The binder covers a patch on the bacterial nicotinamide-nucleotide amidohydrolase PncC where helices, loops and a short stretch of strand present a mix of nonpolar and charged side chains. The binder itself is a helical miniprotein of 93 residues. All structures and effects described here are computed predictions, plausible but not verified by measurement.

Target sequence: MSNITHVLADKLTALGWMMATAESCTGGLIAAQCTDSPGSSRWFDRGLVTYSNAAKSELLGVEPSLIAAHGAVSEEVARAMALGAVYRTQARAAVSVTGIAGPDGGSDAKPVGTVWFAWCIDGLVYSECKLFTGTRQDVRQASCVHALQALIQRLPVQT

Starting binder sequence: MKFSERAMDAVYDFQRAAVRFARSGSEADRRELERTFRAAERELRRGGFDEKADYVREAYEAARRGMPAFISAFVYVYKGIDLTEYQRRRARR

In silico complex, binder last:
């Protein structure tokens, strides 16, 4: 994890960018990882923990009707969360995570371990769904790692 | 369905202008919001992407009124677009 955040810090600093996070099922773990390194305030702006549906609307501007139509764990809501994180902050890059960490809350269509990610990177929004195995803590930790690794891969190269 | 690079640039410029205006509220950013909206809507309609152009208009109307609803409209503008190659080319510009 510290190697991941080191690479992330180097890339964001080289770009002159700040990042933000929009977390649901991870409960703040991504922000905690980012801020574990000294000097993270140079590249990490803030974490928005939107654990409830109301919080997604109030903090990130996700329309209640979007959540009603697609569910909180969906591509649509993940994309809106990431864009909202950029809108509500000074960040040029954001990652959002919404998923079903378990042990309860799954369905046939969205089993336990289903996690939607989105990244808003200089205005462009990407999304991905992963299905993780393991305990609640395994799903949450795997989500944190993937969110940051995929962000690194999507950040542009300084030219 | 694949956007042309011209349409993709216009949509990207519009989304950035919407976020900028939402943050600043300035008249300069309002004019840029309107300019980029018109370009994005035009390019999408020329390309036959009328549904996405309607979402661009919805995003514009919400953004100029200071309503966060523009965020949800952009969800549908980008839906189904593969941005990987576009982002790589844009990073080189």
């Amino acid at each position: 994890m510290s190697n991941i955040t080191h690479v992330l810090a180097d890339k964001l600093t080289a770009l002159g960018w700040m990042m933000a996070t929009a977390e649901s099922c991870t409960g703040g773990l991504i922000a905690a990882q980012c801020t574990d390194s000294p000097g993270s305030s140079r590249w990490f702006d803030r974490g928005l923990v939107t654990y409830s549906n109301a919080a997604k609307s109030e903090l990130l501007g996700v329309e209640p009707s979007l959540i009603a139509a697609h569910g909180a764990v969906s591509e649509e809501v993940a994309r809106a969360m990431a864009l909202g994180a950029v809108y509500r902050t000074q960040a040029r890059a954001a990652v959002s995570v919404t998923g079903i960490a378990g042990p309860d809350g799954g369905s046939d269509a969205k089993p336990v371990g289903t996690v939607w990610f989105a990244w808003c990177i200089d205005g462009l929004v990407y999304s991905e769904c992963k299905l993780f195995t393991g305990t609640r803590q395994d799903v949450r930790q795997a989500s944190c790692v993937h969110a940051l690794q995929a962000l690194i891969q999507r950040l542009p190269v300084q030219t | 369905m694949k956007f042309s690079e011209r349409a993709m640039d216009a949509v990207y410029d519009f989304q950035r202008a919407a976020v900028r205006f939402a943050r600043s509220g300035s008249e300069a950013d309002r004019r840029e919001l309107e300019r980029t909206f018109r370009a994005a809507e035009r390019e999408l309609r020329r390309g036959g992407f009328d549904e996405k152009a309607d979402y661009v208009r919805e995003a514009y109307e919400a953004a100029r009124r200071g309503m966060p609803a523009f965020i949800s409209a952009f969800v549908y503008v980008y839906k189904g677009i593969d941005l990987t190659e576009y982002q790589r080319r844009r990073a080189r510009r």

What does A69V, in the binder's fourth helix, do?

It is predicted to impair binding severely. Ala69 rests against the target's Glu63, and with valine there is no reliably modelled complex. The site may lack room for a branched side chain, and valine also suits a helix less well.

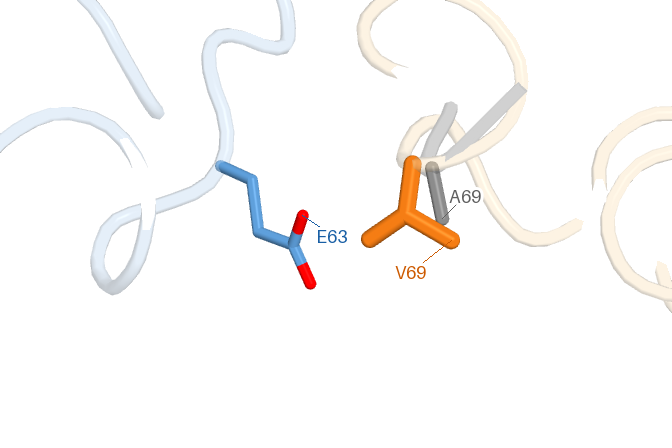
A69V beside target Glu63, with the old side chain in gray, the new one in orange and the target in blue. Here and below, any dashes link polar atoms that lie close in one sampled model; the text follows the consensus of the predictions, so the two can differ.

How does I71A, in the same helix, fare?

Predicted affinity is lower. Ile71 nestles among the target's Gly61, Ala80, Leu83 and Tyr87, whereas alanine reaches only Leu83. The shorter side chain probably leaves this largely nonpolar patch underfilled.

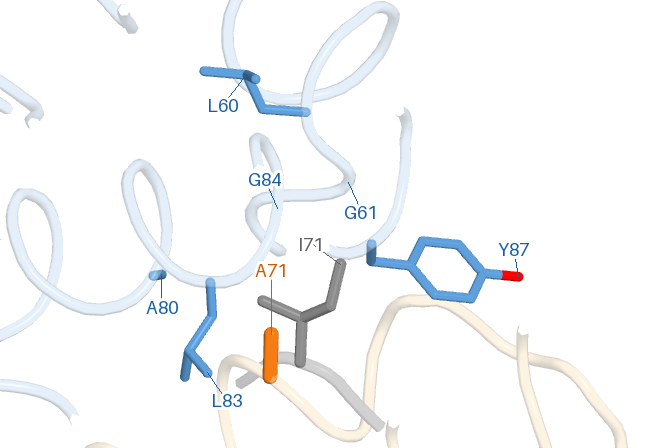
I71A among target Leu60, Gly61, Ala80, Leu83, Gly84 and Tyr87.

What follows from K79H, in the loop after the binder's fourth helix?

The mutation is computed to be unfavorable. Lys79 forms a salt bridge with the target's Glu76, and the histidine design cannot be placed on the target with confidence. Being shorter and mostly uncharged, histidine is likely a poor partner for that carboxylate.

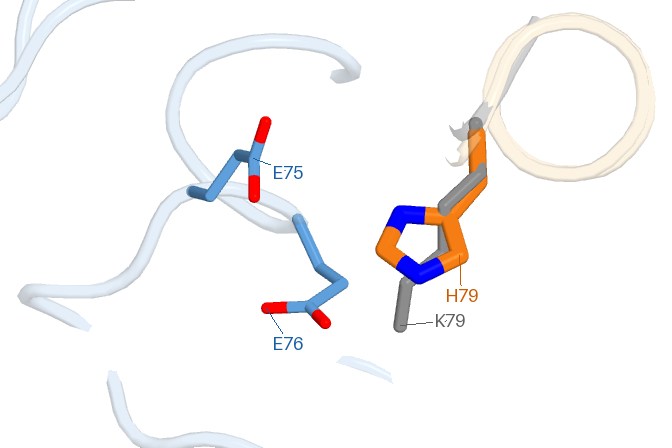
K79H laid onto the earlier design's pose, near target Glu75 and Glu76.

What is the effect of R16E, a charge reversal in the binder's first helix?

It is predicted to be deleterious. Arg16 pairs with the target's Asp122, although it also lies near the target's positive Arg92. Glutamate removes that like-charge pairing but creates another with Asp122, plausibly turning an attraction into a repulsion.

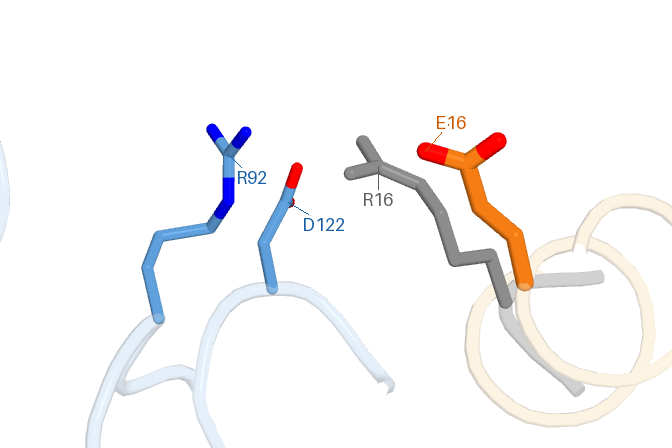
R16E with target Arg92 and Asp122.

How does Y76Q, in the fourth helix, compare with the running best?

Its predicted affinity is lower. The binder's Tyr76 lies against the target's Leu66 and hydrogen-bonds to its His70, while glutamine only grazes them. A flexible amide apparently cannot stand in for the broad ring and its hydroxyl.

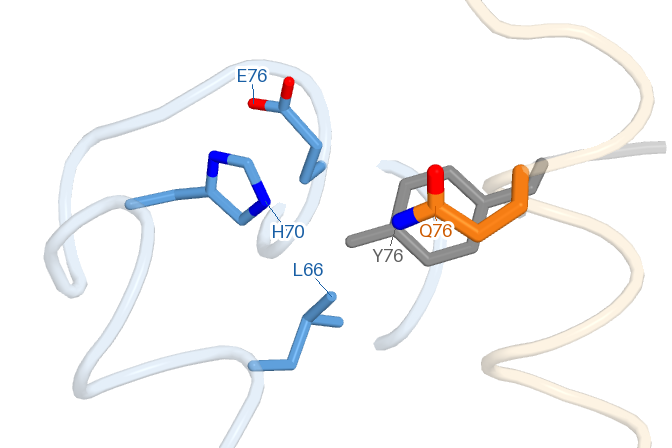
Y76Q with target Leu66, His70 and Glu76.

What happens with V75L, one position earlier?

This mutation is computed to be strongly unfavorable. Val75 fits against the target's Glu76, Arg79 and Ala80, and the leucine design has no dependable binding pose. A close fit against this target helix may leave no space for a longer side chain.

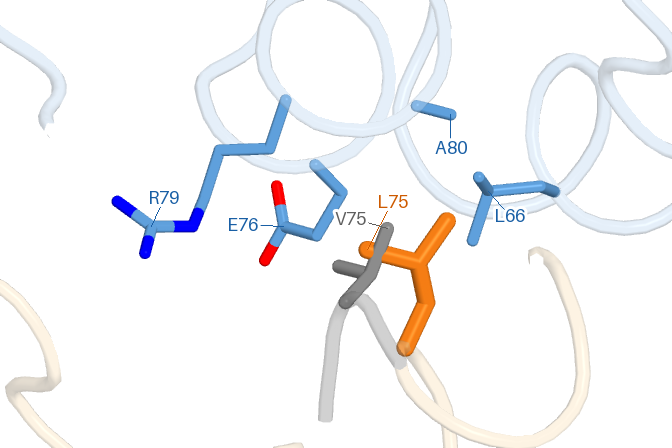
V75L with target Leu66, Glu76, Arg79 and Ala80.

Where does R23M, in the first helix, leave the binder?

Predicted affinity is far lower. Arg23 hydrogen-bonds to the target backbone at Val86, Thr89 and Ala91, where a helix gives way to a loop. Methionine has no side-chain donors for those carbonyls, which may be why the design's placement becomes uncertain.

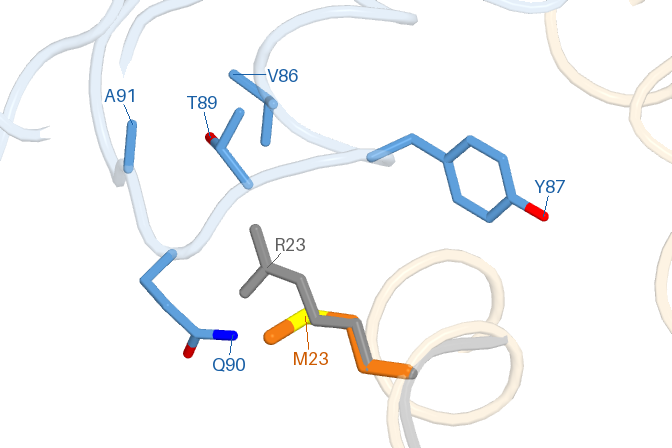
R23M laid onto the earlier design's pose, with target Val86, Tyr87, Thr89, Gln90 and Ala91.

What about the neighboring mutation A22L?

It is predicted to impair binding. Leucine touches the target's Tyr87 just as alanine does, but the binder's Tyr12 loses contact with target Gly123, and its Tyr86 with target Leu124. The extra bulk may shift the binder enough to loosen these other contacts.

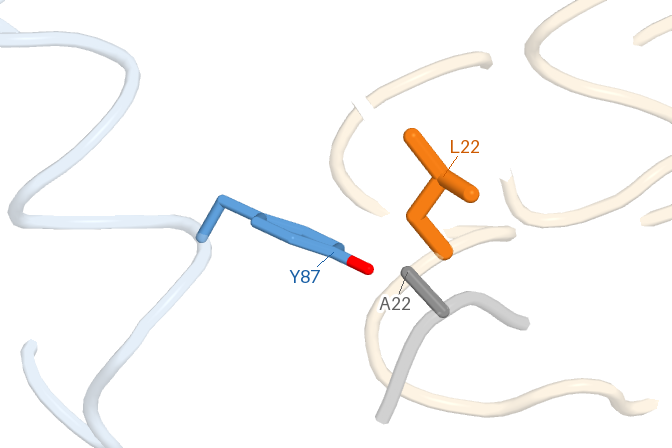
A22L beside target Tyr87.

How does the fourth-helix mutation Y76N turn out?

It is predicted to be deleterious. Asparagine keeps none of tyrosine's hold on the target's Leu66 and His70. Elsewhere, binder Gln87 gains a hydrogen bond to the backbone of target Val125, and binder Arg90 meets target Leu124. These gains seem insufficient to offset the missing ring.

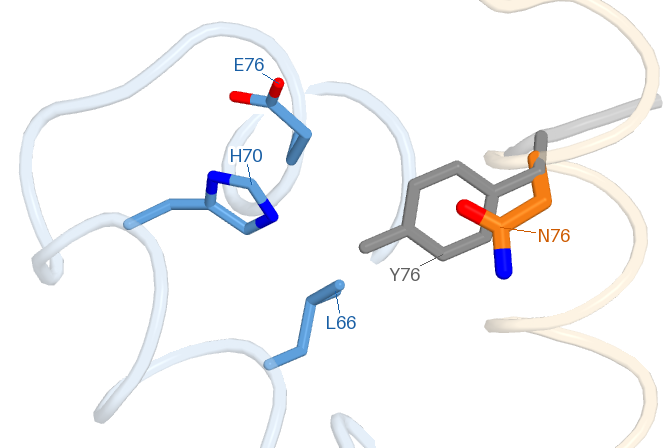
Y76N with target Leu66, His70 and Glu76.

What does L83I do in the loop before the binder's fifth helix?

It is predicted to improve binding, and this design becomes the running best. The binder's Leu83 contacts the target's Leu124 and Tyr126, with a backbone hydrogen bond to the latter; isoleucine retains only Leu124. Binder Pro68 now meets target Gly61, while binder Arg16 loses its salt bridge to target Asp122. The binder may settle differently, but the contacts do not clearly explain the gain.

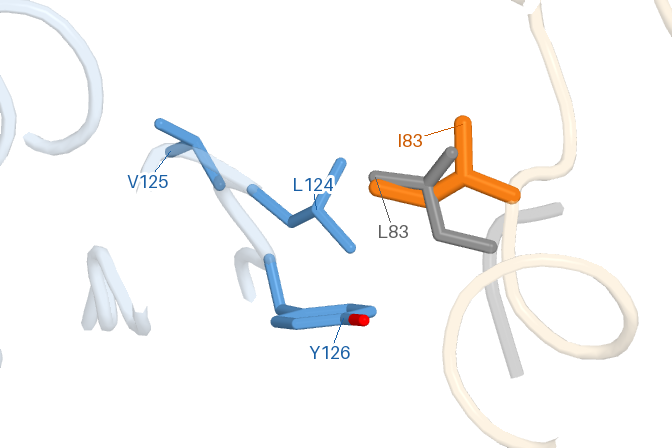
L83I with target Leu124, Val125 and Tyr126.

With L83I carried forward, what comes of Y12F in the first helix?

Predicted affinity is higher, so the mutation is kept. Tyr12 hydrogen-bonds to the side chain and backbone of the target's Asp122 and touches its Leu124. Phenylalanine gives up those bonds and lies against target Gly123 and Leu124. Meanwhile, binder Tyr76 gains packing against target His70, and binder Ile83 parts from Leu124. Nonpolar contact may matter more here than the hydroxyl, which must shed water to form its bonds.

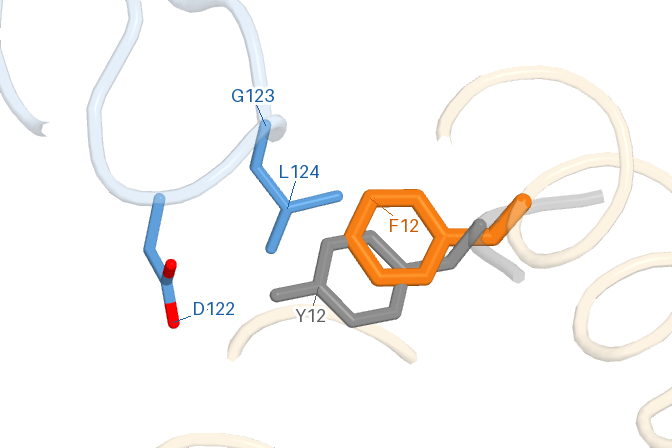
Y12F with target Asp122, Gly123 and Leu124.

How does A22Q, in the first helix, affect the L83I+Y12F design?

It is predicted to be highly deleterious. Alanine's contact with the target's Tyr87 disappears and glutamine finds no lasting partner, though binder Gln87 picks up target Leu124. As with leucine, a larger side chain appears hard to accommodate here.

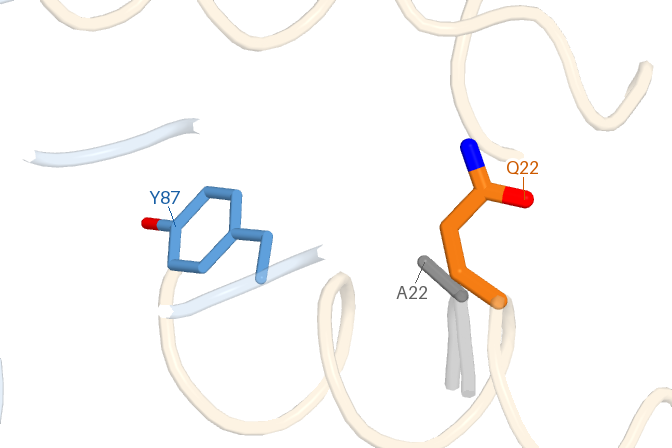
A22Q beside target Tyr87.

And what does A22G do at the same position?

It is computed to be favorable and joins the running best. Glycine scarcely reaches the target's Tyr87, but the binder's Val19, a helical turn away, now rests on that ring. Removing alanine's methyl group may let the helix sit closer, consistent with the poorer predictions for leucine and glutamine.

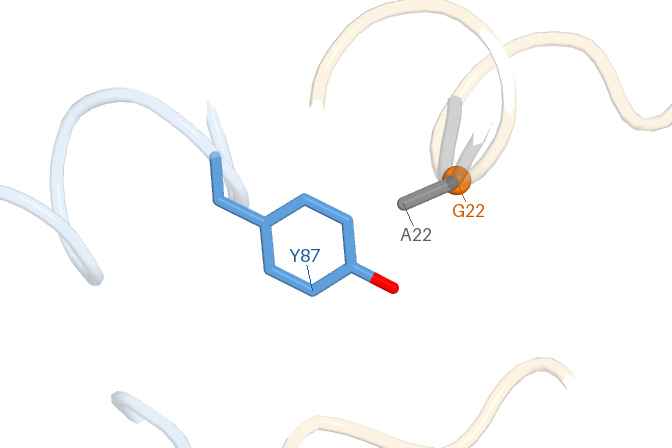
A22G beside target Tyr87.

What results from adding V77L, in the fourth helix, to L83I+Y12F+A22G?

Predicted affinity is much lower. Neither valine nor leucine here makes persistent contact with the target, so the effect is probably indirect. Binder Ile71 trades target Tyr87 for Gly61, binder Ala69 loses target Glu63, and binder Ser72 moves its hydrogen bond from the backbone of Glu63 to the side chain. Although binder Arg23 gains a bond to the backbone of target Ala91, the pattern suggests a less well seated fourth helix.

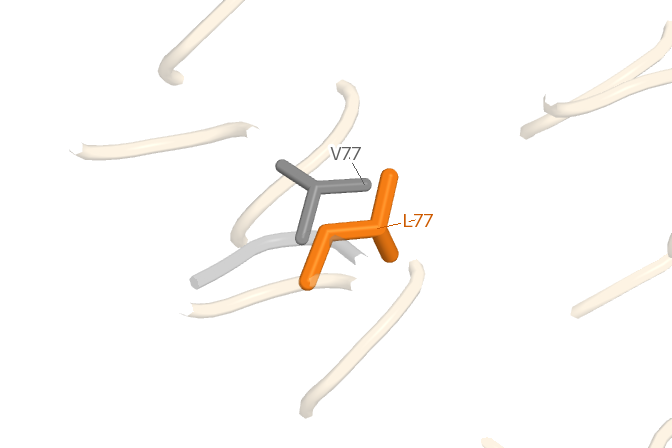
V77L, with no target residue close enough to be drawn.

How does the binder respond to L33F in its second helix?

The mutation is predicted to be neutral and is not kept. Neither side chain engages the target steadily, and a new contact between binder Arg23 and target Tyr87 brings no evident benefit.

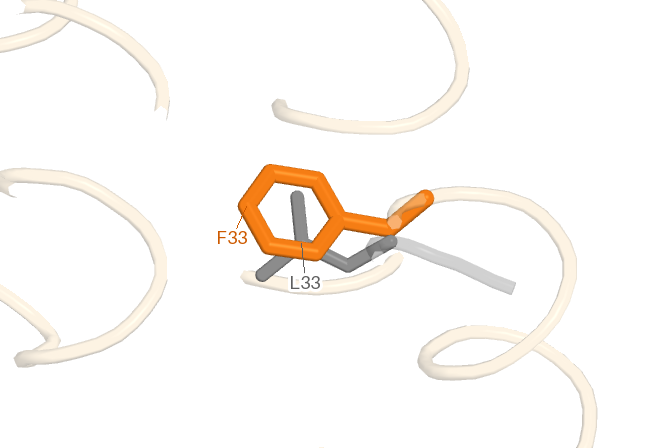
L33F, with no target residue near enough to show.

What is the outcome of F74L in the fourth helix?

Predicted affinity is about the same, and the running best stands. Phe74 only brushes the target's Leu83, while leucine makes firmer contact with it. Either nonpolar side chain seems acceptable here.

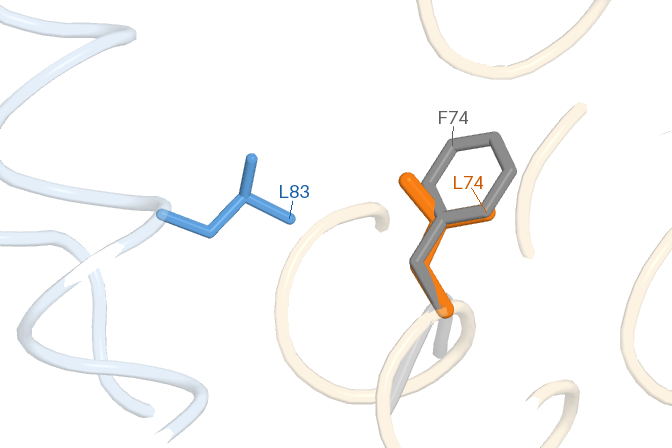
F74L beside target Leu83.

The best design overall is L83I+Y12F+A22G, with a confidently modelled interface and a predicted affinity far above that of the starting binder.

Final binder sequence: MKFSERAMDAVFDFQRAAVRFGRSGSEADRRELERTFRAAERELRRGGFDEKADYVREAYEAARRGMPAFISAFVYVYKGIDITEYQRRRARR

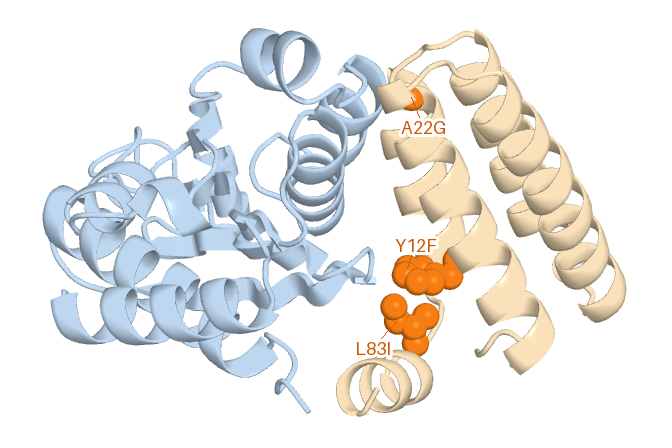
The whole final complex, with the target in pale blue, the binder in pale orange and the side chains that differ from the start as orange spheres.

The predictions favor a binder whose fourth helix fits closely against this target. That means a small Ala69 against target Glu63, a nonpolar Ile71 filling the patch around target Leu83 and Tyr87, a compact Val75 beside target Ala80, and an aromatic Tyr76 on target Leu66 and His70. They also favor long, positive side chains at binder Lys79, for target Glu76, and binder Arg23, for the backbone at target Thr89.

In the first helix, the preferred residues are phenylalanine at position 12, over target Gly123 and Leu124, and glycine at 22, with Val19 meeting target Tyr87. Isoleucine is preferred at binder position 83, though it ends with no steady contact. Beyond it, the binder's Tyr86, Gln87 and Arg90 cover the target strand from Leu124 to Tyr126, and Arg90 pairs with target Asp122, although these positions are untested by mutation. The predictions argue against added bulk at binder positions 22, 69, 75 and 77, smaller side chains at 71 and 76, a negative charge at 16, and the loss of the positive groups at 23 and 79.